The starting design was a 122-residue nanobody (VHH) modelled against heat shock protein STI from Triticinae. All structures and binding outcomes described here were computed predictions, not measurements.

Target sequence: MEIKQLEDDNFVKERVSDLKRQADEAFKKQGYLNASVLYTQALKMDNFDAKLLSNRSLCWLRMGDGQRAFDDAAKCKRLRPKWAKAHYRQGAALMFMKEYMLRIPHSRVV

Starting nanobody sequence: QVQLQESGGGLVQAGGSLRLSCAVSGSVYSINSVDWYRQAPGKQRELVASLNSFGRKNYADSVKGRFTITRDNAKNTVYLQMNSLKPEDTAVYYCHAEASLRSAPYLADHYWGQGTQVTVSS

In silico complex, binder last:
């Protein structure tokens, strides 16, 4: 039974918003790992938030992790296929991985 | 390394039921969410149902009231019960998980199963 989920939506919304704010602050200070951990905590509570996925994708890209950047961007695009930033994030990750695939075995296709 | 194995797909008549299973194995620290996606020929992969580690469930509008996602923690297995199946439910169904490894418990990665075919005849 999921009646409790409807009653808790406002609590989840407020907690996710607080985590987003903390992650954004960490990002501004170039604390990309800390930001990614905070975005991950928010995504555990709201795993369909395309903005969180877009932001975490950028964190991964700034840390040089093209595969994680791509995985987040791909989900972001599936959730919002008409959102220009989602396409941009996926493209940026693909460009990054294209360079890396010359040095690292191909391991992910989604 | 995390591996996902789907099972339970097959052919069923419209109005029938199937239960898909997704078994999660490997050196898992935590499973943040397990999702079911589906992809029909020539179409984009779409989200069907999701279950996060807090027990929160989400469903695509097209399956609400017909599909139910559940978890058996003892078996590390997530189920998708699909009732009142329609021909438009025909697709390959993929299990997806966001999970962390014991070697990096504060990071999470995306894992995919190989997919299981569901065919609903009219």

Residues were numbered sequentially along each chain, not by an antibody scheme. The nanobody lay across a mostly helical surface, with CDR1 and CDR2 against target K44, M45, N47 and F48, and CDR3 against target L33, V37 and W60. Binder D35, E98 and D109 formed salt bridges with target K75, R56 and R68, respectively, while framework Y37 and W112 rested on target R78. Each variant was built from, and compared with, the best design so far (the reference).

For this binder, N to R at position 58 (CDR2) with E to D at position 98 (CDR3) was predicted to help binding greatly. R58 still lay against target F48. The shorter D98 kept the bridge to target R56, though near the like charge of target D72. Binder S30 and the A108 backbone gained hydrogen bonds to target K44 and R68, suggesting a better overall fit. Neither edit was isolated, and both were carried forward.

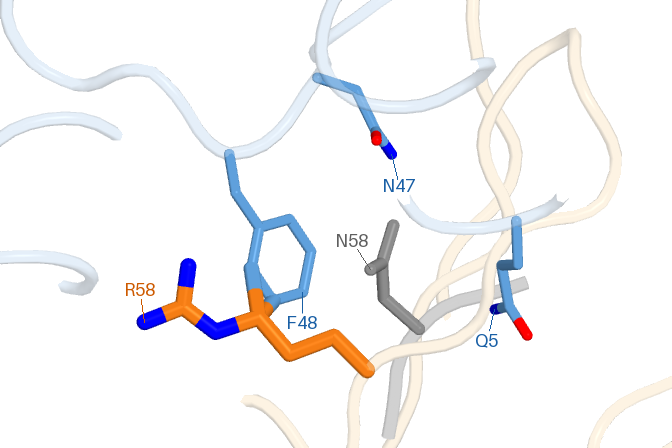
N to R at position 58, with the old side chain gray, the new one orange, and target Q5, N47 and F48 blue. Throughout, dashed lines are the polar contacts of just the one model drawn; the text goes by what most predictions agree on, which may be fewer bonds.

With the reference as the baseline, S to E at position 33 (CDR1) with L to D at position 107 (CDR3) sharply lowered predicted affinity. S33 had touched target N47, and L107 had covered target W60 and R68. No reliable pose emerged, but a carboxylate would plausibly be a poor partner for the tryptophan ring.

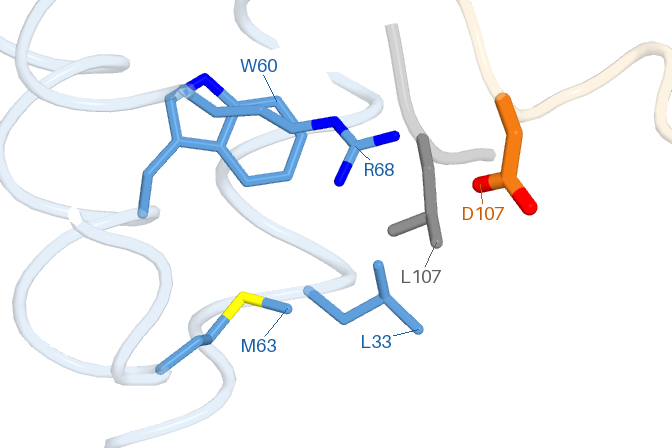
L to D at position 107, overlaid on the earlier pose near target L33, W60 and R68.

The variant with S to K at position 30 and D to S at position 35, both in CDR1, was expected to bind far more loosely than the reference. It could not be placed confidently. Lysine may have been repelled by target K44, and serine could not replace the salt bridge from D35 to target K75.

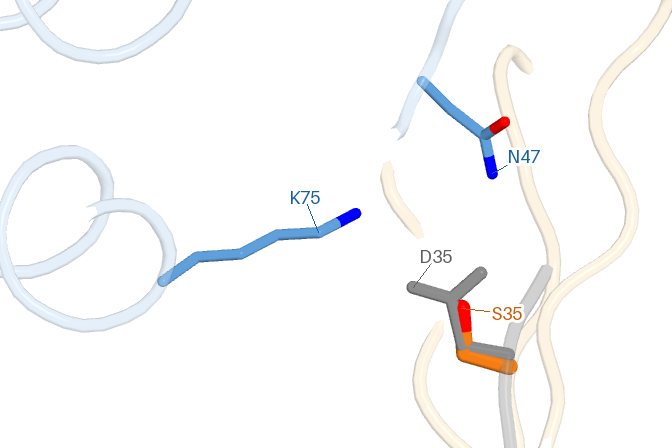
D to S at position 35, overlaid on the earlier pose near target N47 and K75.

R to L at position 58 with A to I at position 108 (CDR3) was predicted to hinder binding severely. The pose became uncertain. R58 had rested on target F48, and a branched side chain at 108 may have disturbed the backbone hydrogen bond to target R68.

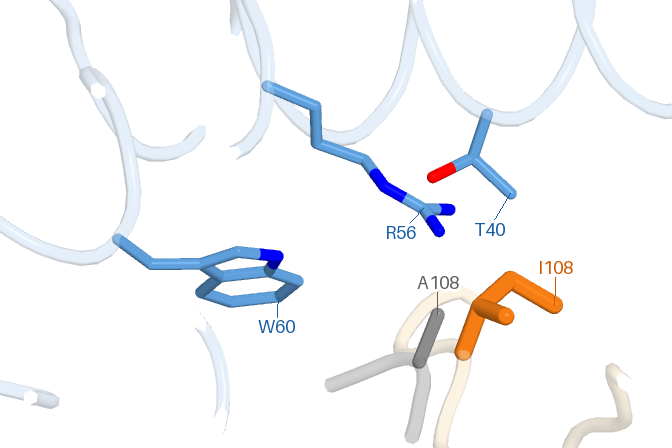
A to I at position 108, with target T40, R56 and W60.

Against the reference, N to E at position 32 (CDR1) with D to I at position 98 kept computed affinity near baseline. I98 only grazed target R56 and K75, but E32 took over the bridge to that arginine and added target L43 to its K44 contact. One acid may thus have substituted for another. The reference was retained.

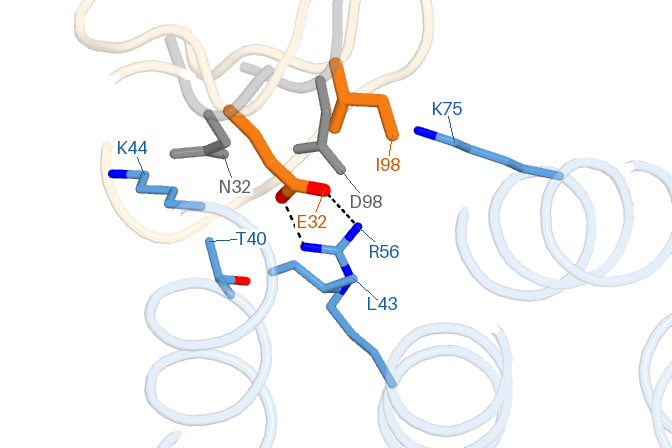
N to E at position 32 and D to I at position 98, with target L43, K44, R56 and K75.

A variant carrying D to N at position 98 and L to N at position 107 was modelled as far looser than the reference. It yielded no dependable pose. The edits removed the charge facing target R56 and the hydrophobic cover on target W60, and either loss could have mattered.

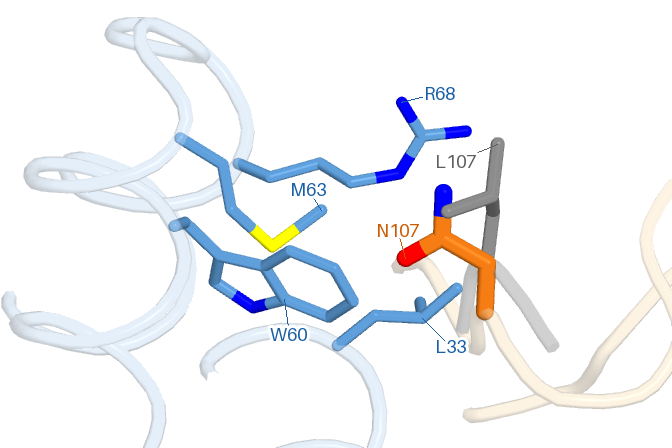
L to N at position 107, overlaid on the earlier pose near target L33, W60 and R68.

For this binder, F to W at position 54 (CDR2) with D to Y at position 109 (CDR3) was predicted to impair binding greatly. W54 reached beyond target M45 to F11 and V12, while Y109 exchanged the salt bridge with target R68 for a hydrogen bond. The added packing may not have repaid the lost charge pair.

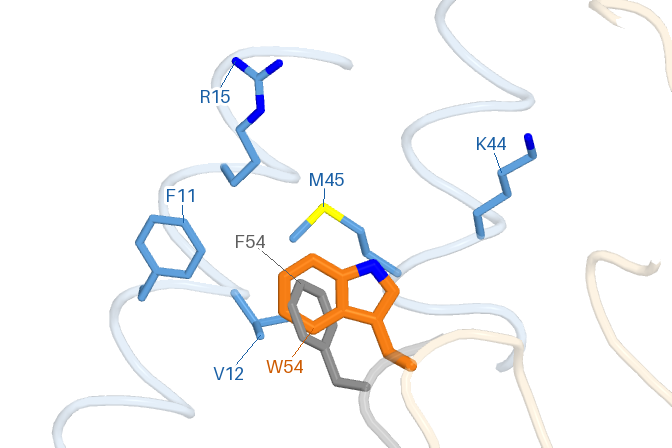
F to W at position 54, with target F11, V12 and M45.

Relative to the reference, S to D at position 30 with R to T at position 58 lowered predicted affinity. D30 turned a hydrogen bond with target K44 into a salt bridge, and T58 still met target F48. These contacts did not explain the decline, although threonine offered the ring less surface than arginine.

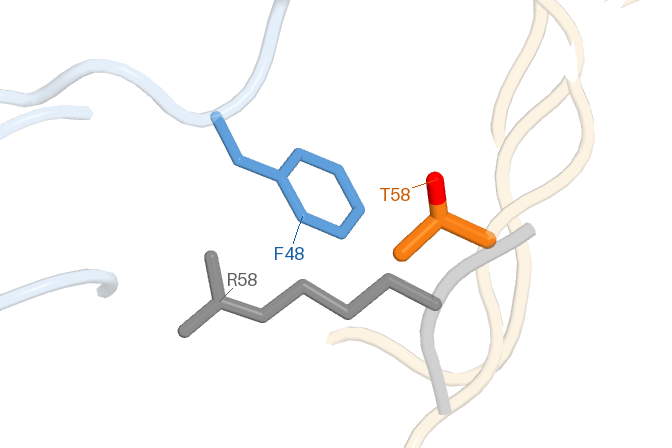
R to T at position 58, beside target F48.

The variant with D to N at position 98 and H to Y at position 110 (CDR3) was likely a looser binder than the reference, as modelled. N98 made no lasting contact. Y110 stayed against target D71 and K75 but hydrogen-bonded to target R56 instead of D72. Binder Y37 and N52 gained hydrogen bonds as S30 and A108 lost theirs. The missing salt bridge to target R56 was a plausible cost.

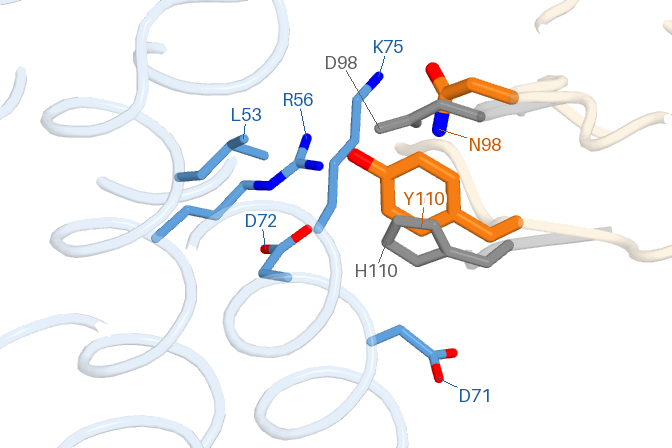
H to Y at position 110 and D to N at position 98, with target R56, D71, D72 and K75.

S to R at position 30 with L to Y at position 51 (CDR2) was predicted to hinder binding strongly. No trustworthy pose was obtained. Arginine brought positive charge toward target K44, while L51 had lacked a stable target contact, so its replacement may have acted through the loop's shape.

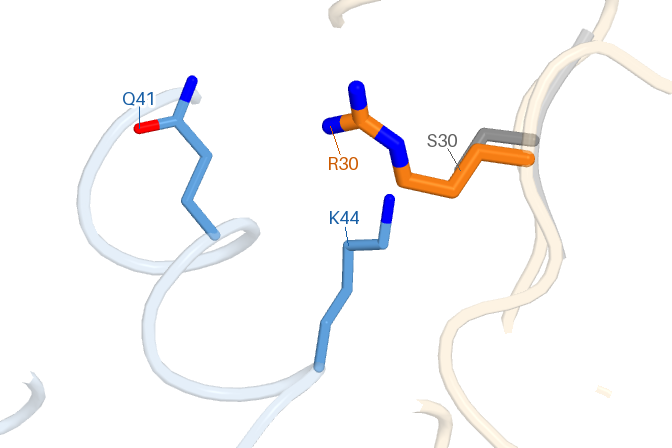
S to R at position 30, overlaid on the earlier pose near target Q41 and K44.

With the reference as the baseline, S to A at position 53 (CDR2) with L to F at position 107 raised predicted affinity. A53 lay against target K44, whose backbone S53 had hydrogen-bonded. F107 kept target W60 and R68 and also reached L33, suggesting that the ring covered this patch more fully. Both edits entered the reference.

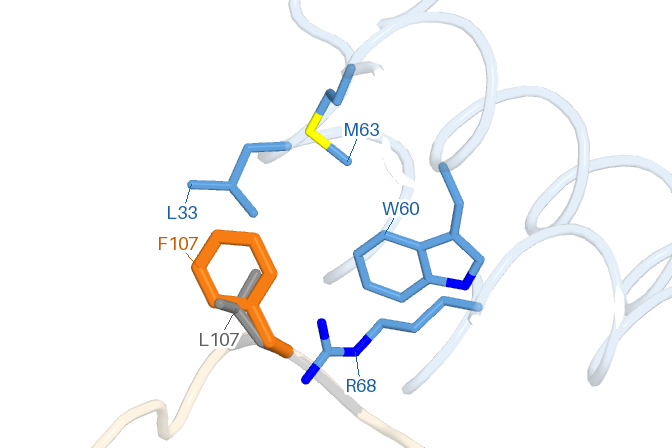
L to F at position 107, with target L33, W60 and R68.

The variant with K to A at position 57 (CDR2) and Y to D at position 106 (CDR3) was expected to bind more tightly than the reference. Neither residue at 57 engaged the target consistently, and D106 touched target V37 as tyrosine had. Binder A53 gained a backbone-to-backbone hydrogen bond with target K44, while N52 lost its contacts there. The gain may have been indirect, and both edits were kept.

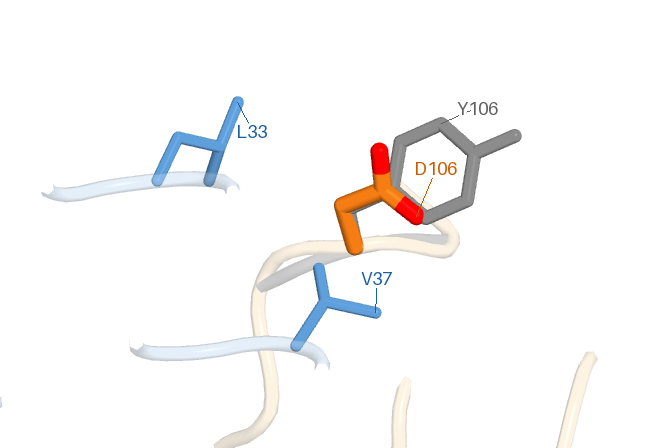
Y to D at position 106, with target L33 and V37.

For this binder, N to L at position 52 (CDR2) with A to D at position 53 was predicted to weaken binding greatly. L52 lay along target M45, D46 and N47 but could not reproduce asparagine's hydrogen bond to the M45 backbone. D53 kept alanine's contacts, yet binder S30 and F54 disengaged from target K44, suggesting that the loops had shifted.

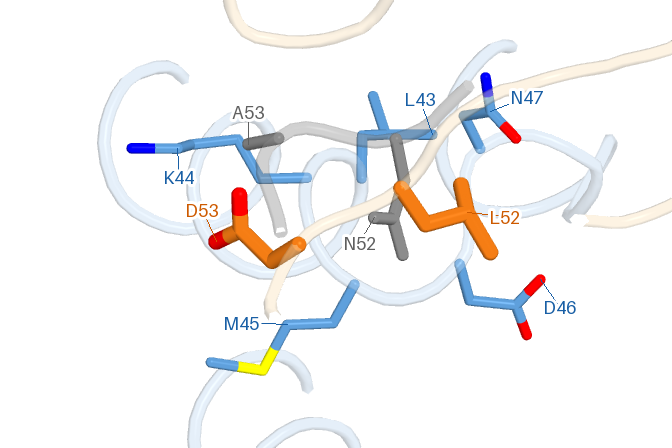
N to L at position 52 and A to D at position 53, with target K44, M45, D46 and N47.

Against the reference, F to S at position 54 with H to K at position 110 sharply reduced computed affinity. The binder had no well-defined placement. Serine removed the ring that had covered target K44 and M45, while lysine, replacing the histidine bonded to target D72, may have been repelled by target R56 and K75.

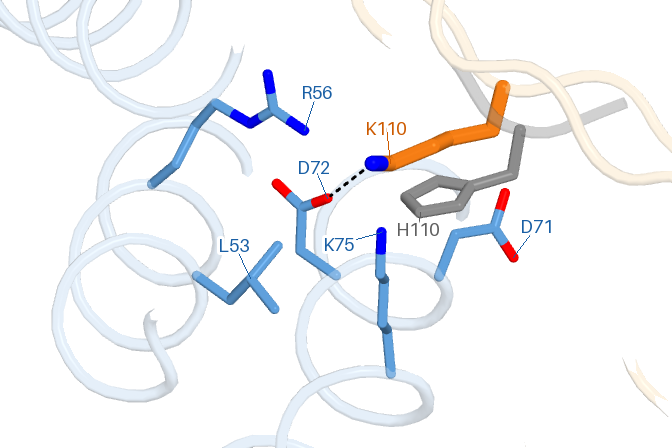
H to K at position 110, with target R56, D71, D72 and K75.

A variant carrying N to W at position 32 and D to Y at position 109 was modelled as much looser than the reference. Its pose was unreliable. Tryptophan may have crowded target K44, and tyrosine again removed the charge paired with target R68.

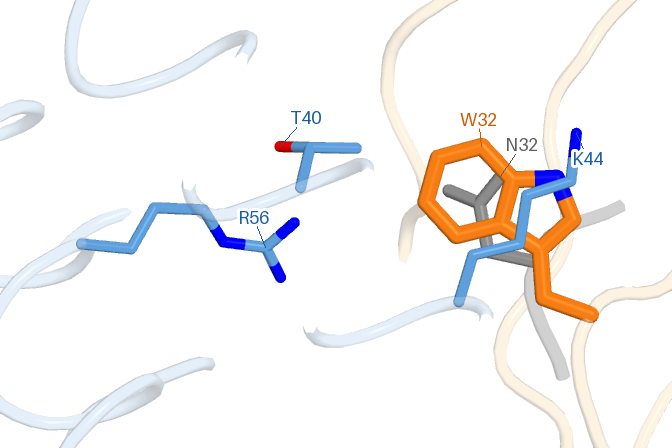
N to W at position 32, with target T40, K44 and R56.

D to E at position 98 with F to L at position 107, both reversions, was predicted to hinder binding severely. E98 still bridged to target R56, but L107 touched only target L33 and W60, no longer R68. The hydrogen bonds from binder S30 and A108 also disappeared, suggesting that side-chain length and shape mattered beyond charge.

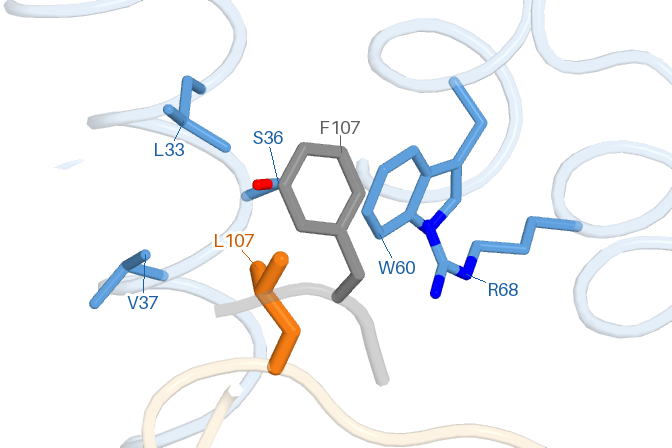
F to L at position 107, with target L33, W60 and R68.

Relative to the reference, A to Q at position 53 with D to Y at position 109 greatly lowered predicted affinity. No convincing pose was found. Glutamine added bulk where alanine had sat close to target K44, and the acid facing target R68 was again absent.

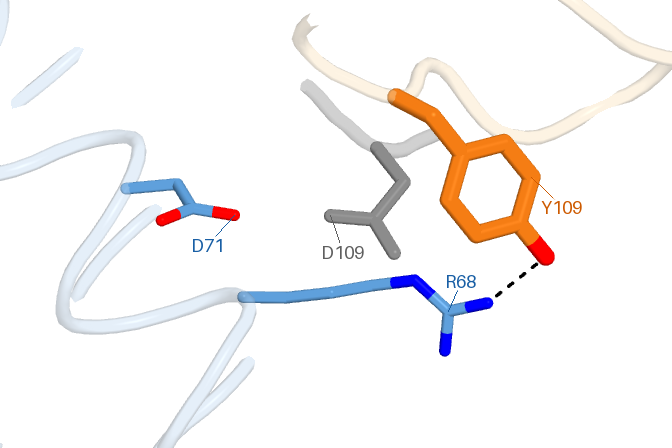
D to Y at position 109, with target R68 and D71.

The variant with A to W at position 53 and R to L at position 58 was expected to bind far more loosely than the reference. W53 touched target K44 but lost the backbone hydrogen bond, and binder S30 and F54 also left that lysine, possibly displaced by the bulk. L58 kept target F48 but forfeited the salt bridge that R58 had by then formed with target D46.

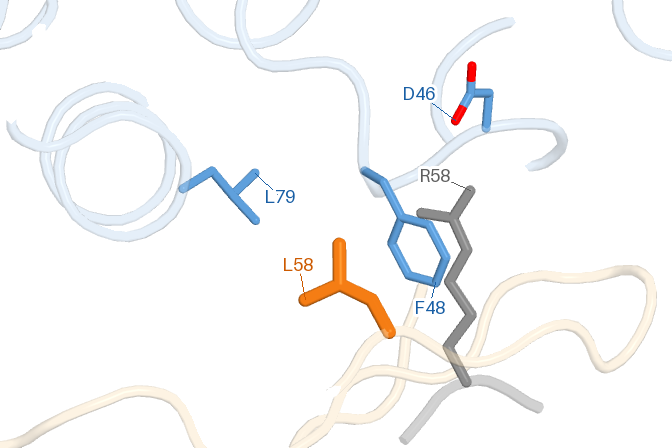
R to L at position 58, with target D46 and F48.

For this binder, D to M at position 35 with D to F at position 106 was predicted to harm binding greatly. The pose was indeterminate. Since an aromatic residue had earlier been accommodated beside target V37, the likelier cause was the loss of the bonds from D35 to target N47 and K75.

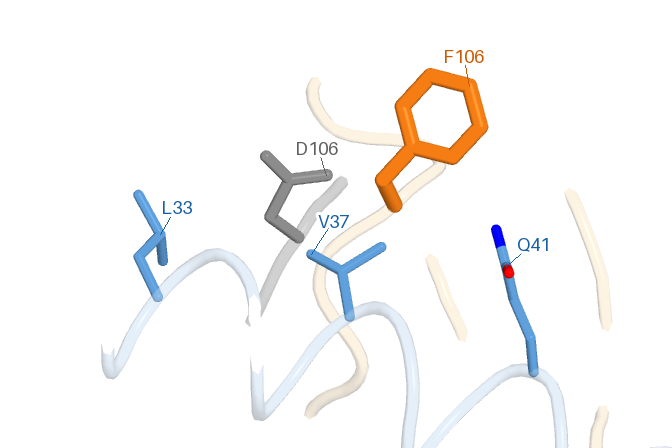
D to F at position 106, with target L33, V37 and Q41.

The best design overall carried A53, A57, R58, D98, D106 and F107. It had a confidently modelled interface and was predicted to bind far better than the start.

Final nanobody sequence: QVQLQESGGGLVQAGGSLRLSCAVSGSVYSINSVDWYRQAPGKQRELVASLNAFGRARYADSVKGRFTITRDNAKNTVYLQMNSLKPEDTAVYYCHADASLRSAPDFADHYWGQGTQVTVSS

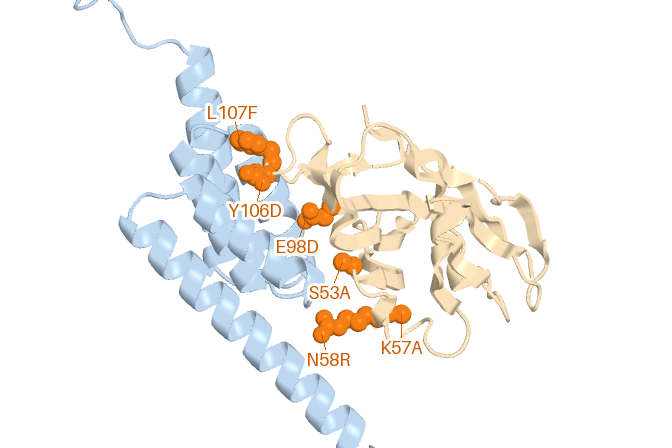
The final complex, with the target pale blue, the binder pale orange and side chains differing from the start as orange spheres.

Because edits came in pairs, preferences at single positions remained inferences. The predictions favored acids facing the target's basic residues: binder D35 for K75, D109 for R68, and D98 for R56, although an acid at 32 appeared able to stand in for D98. They favored arginine at 58 beside target D46 and F48, phenylalanine at 107 over target L33, W60 and R68, and H110 against target D72. Around target K44 and M45, they favored small residues at 30 and 53, a hydrogen-bonding N52 and the F54 ring. They disfavored positive charge at 30 or 110, bulk at 53, polar residues at 107, and uncompensated loss of the interface acids.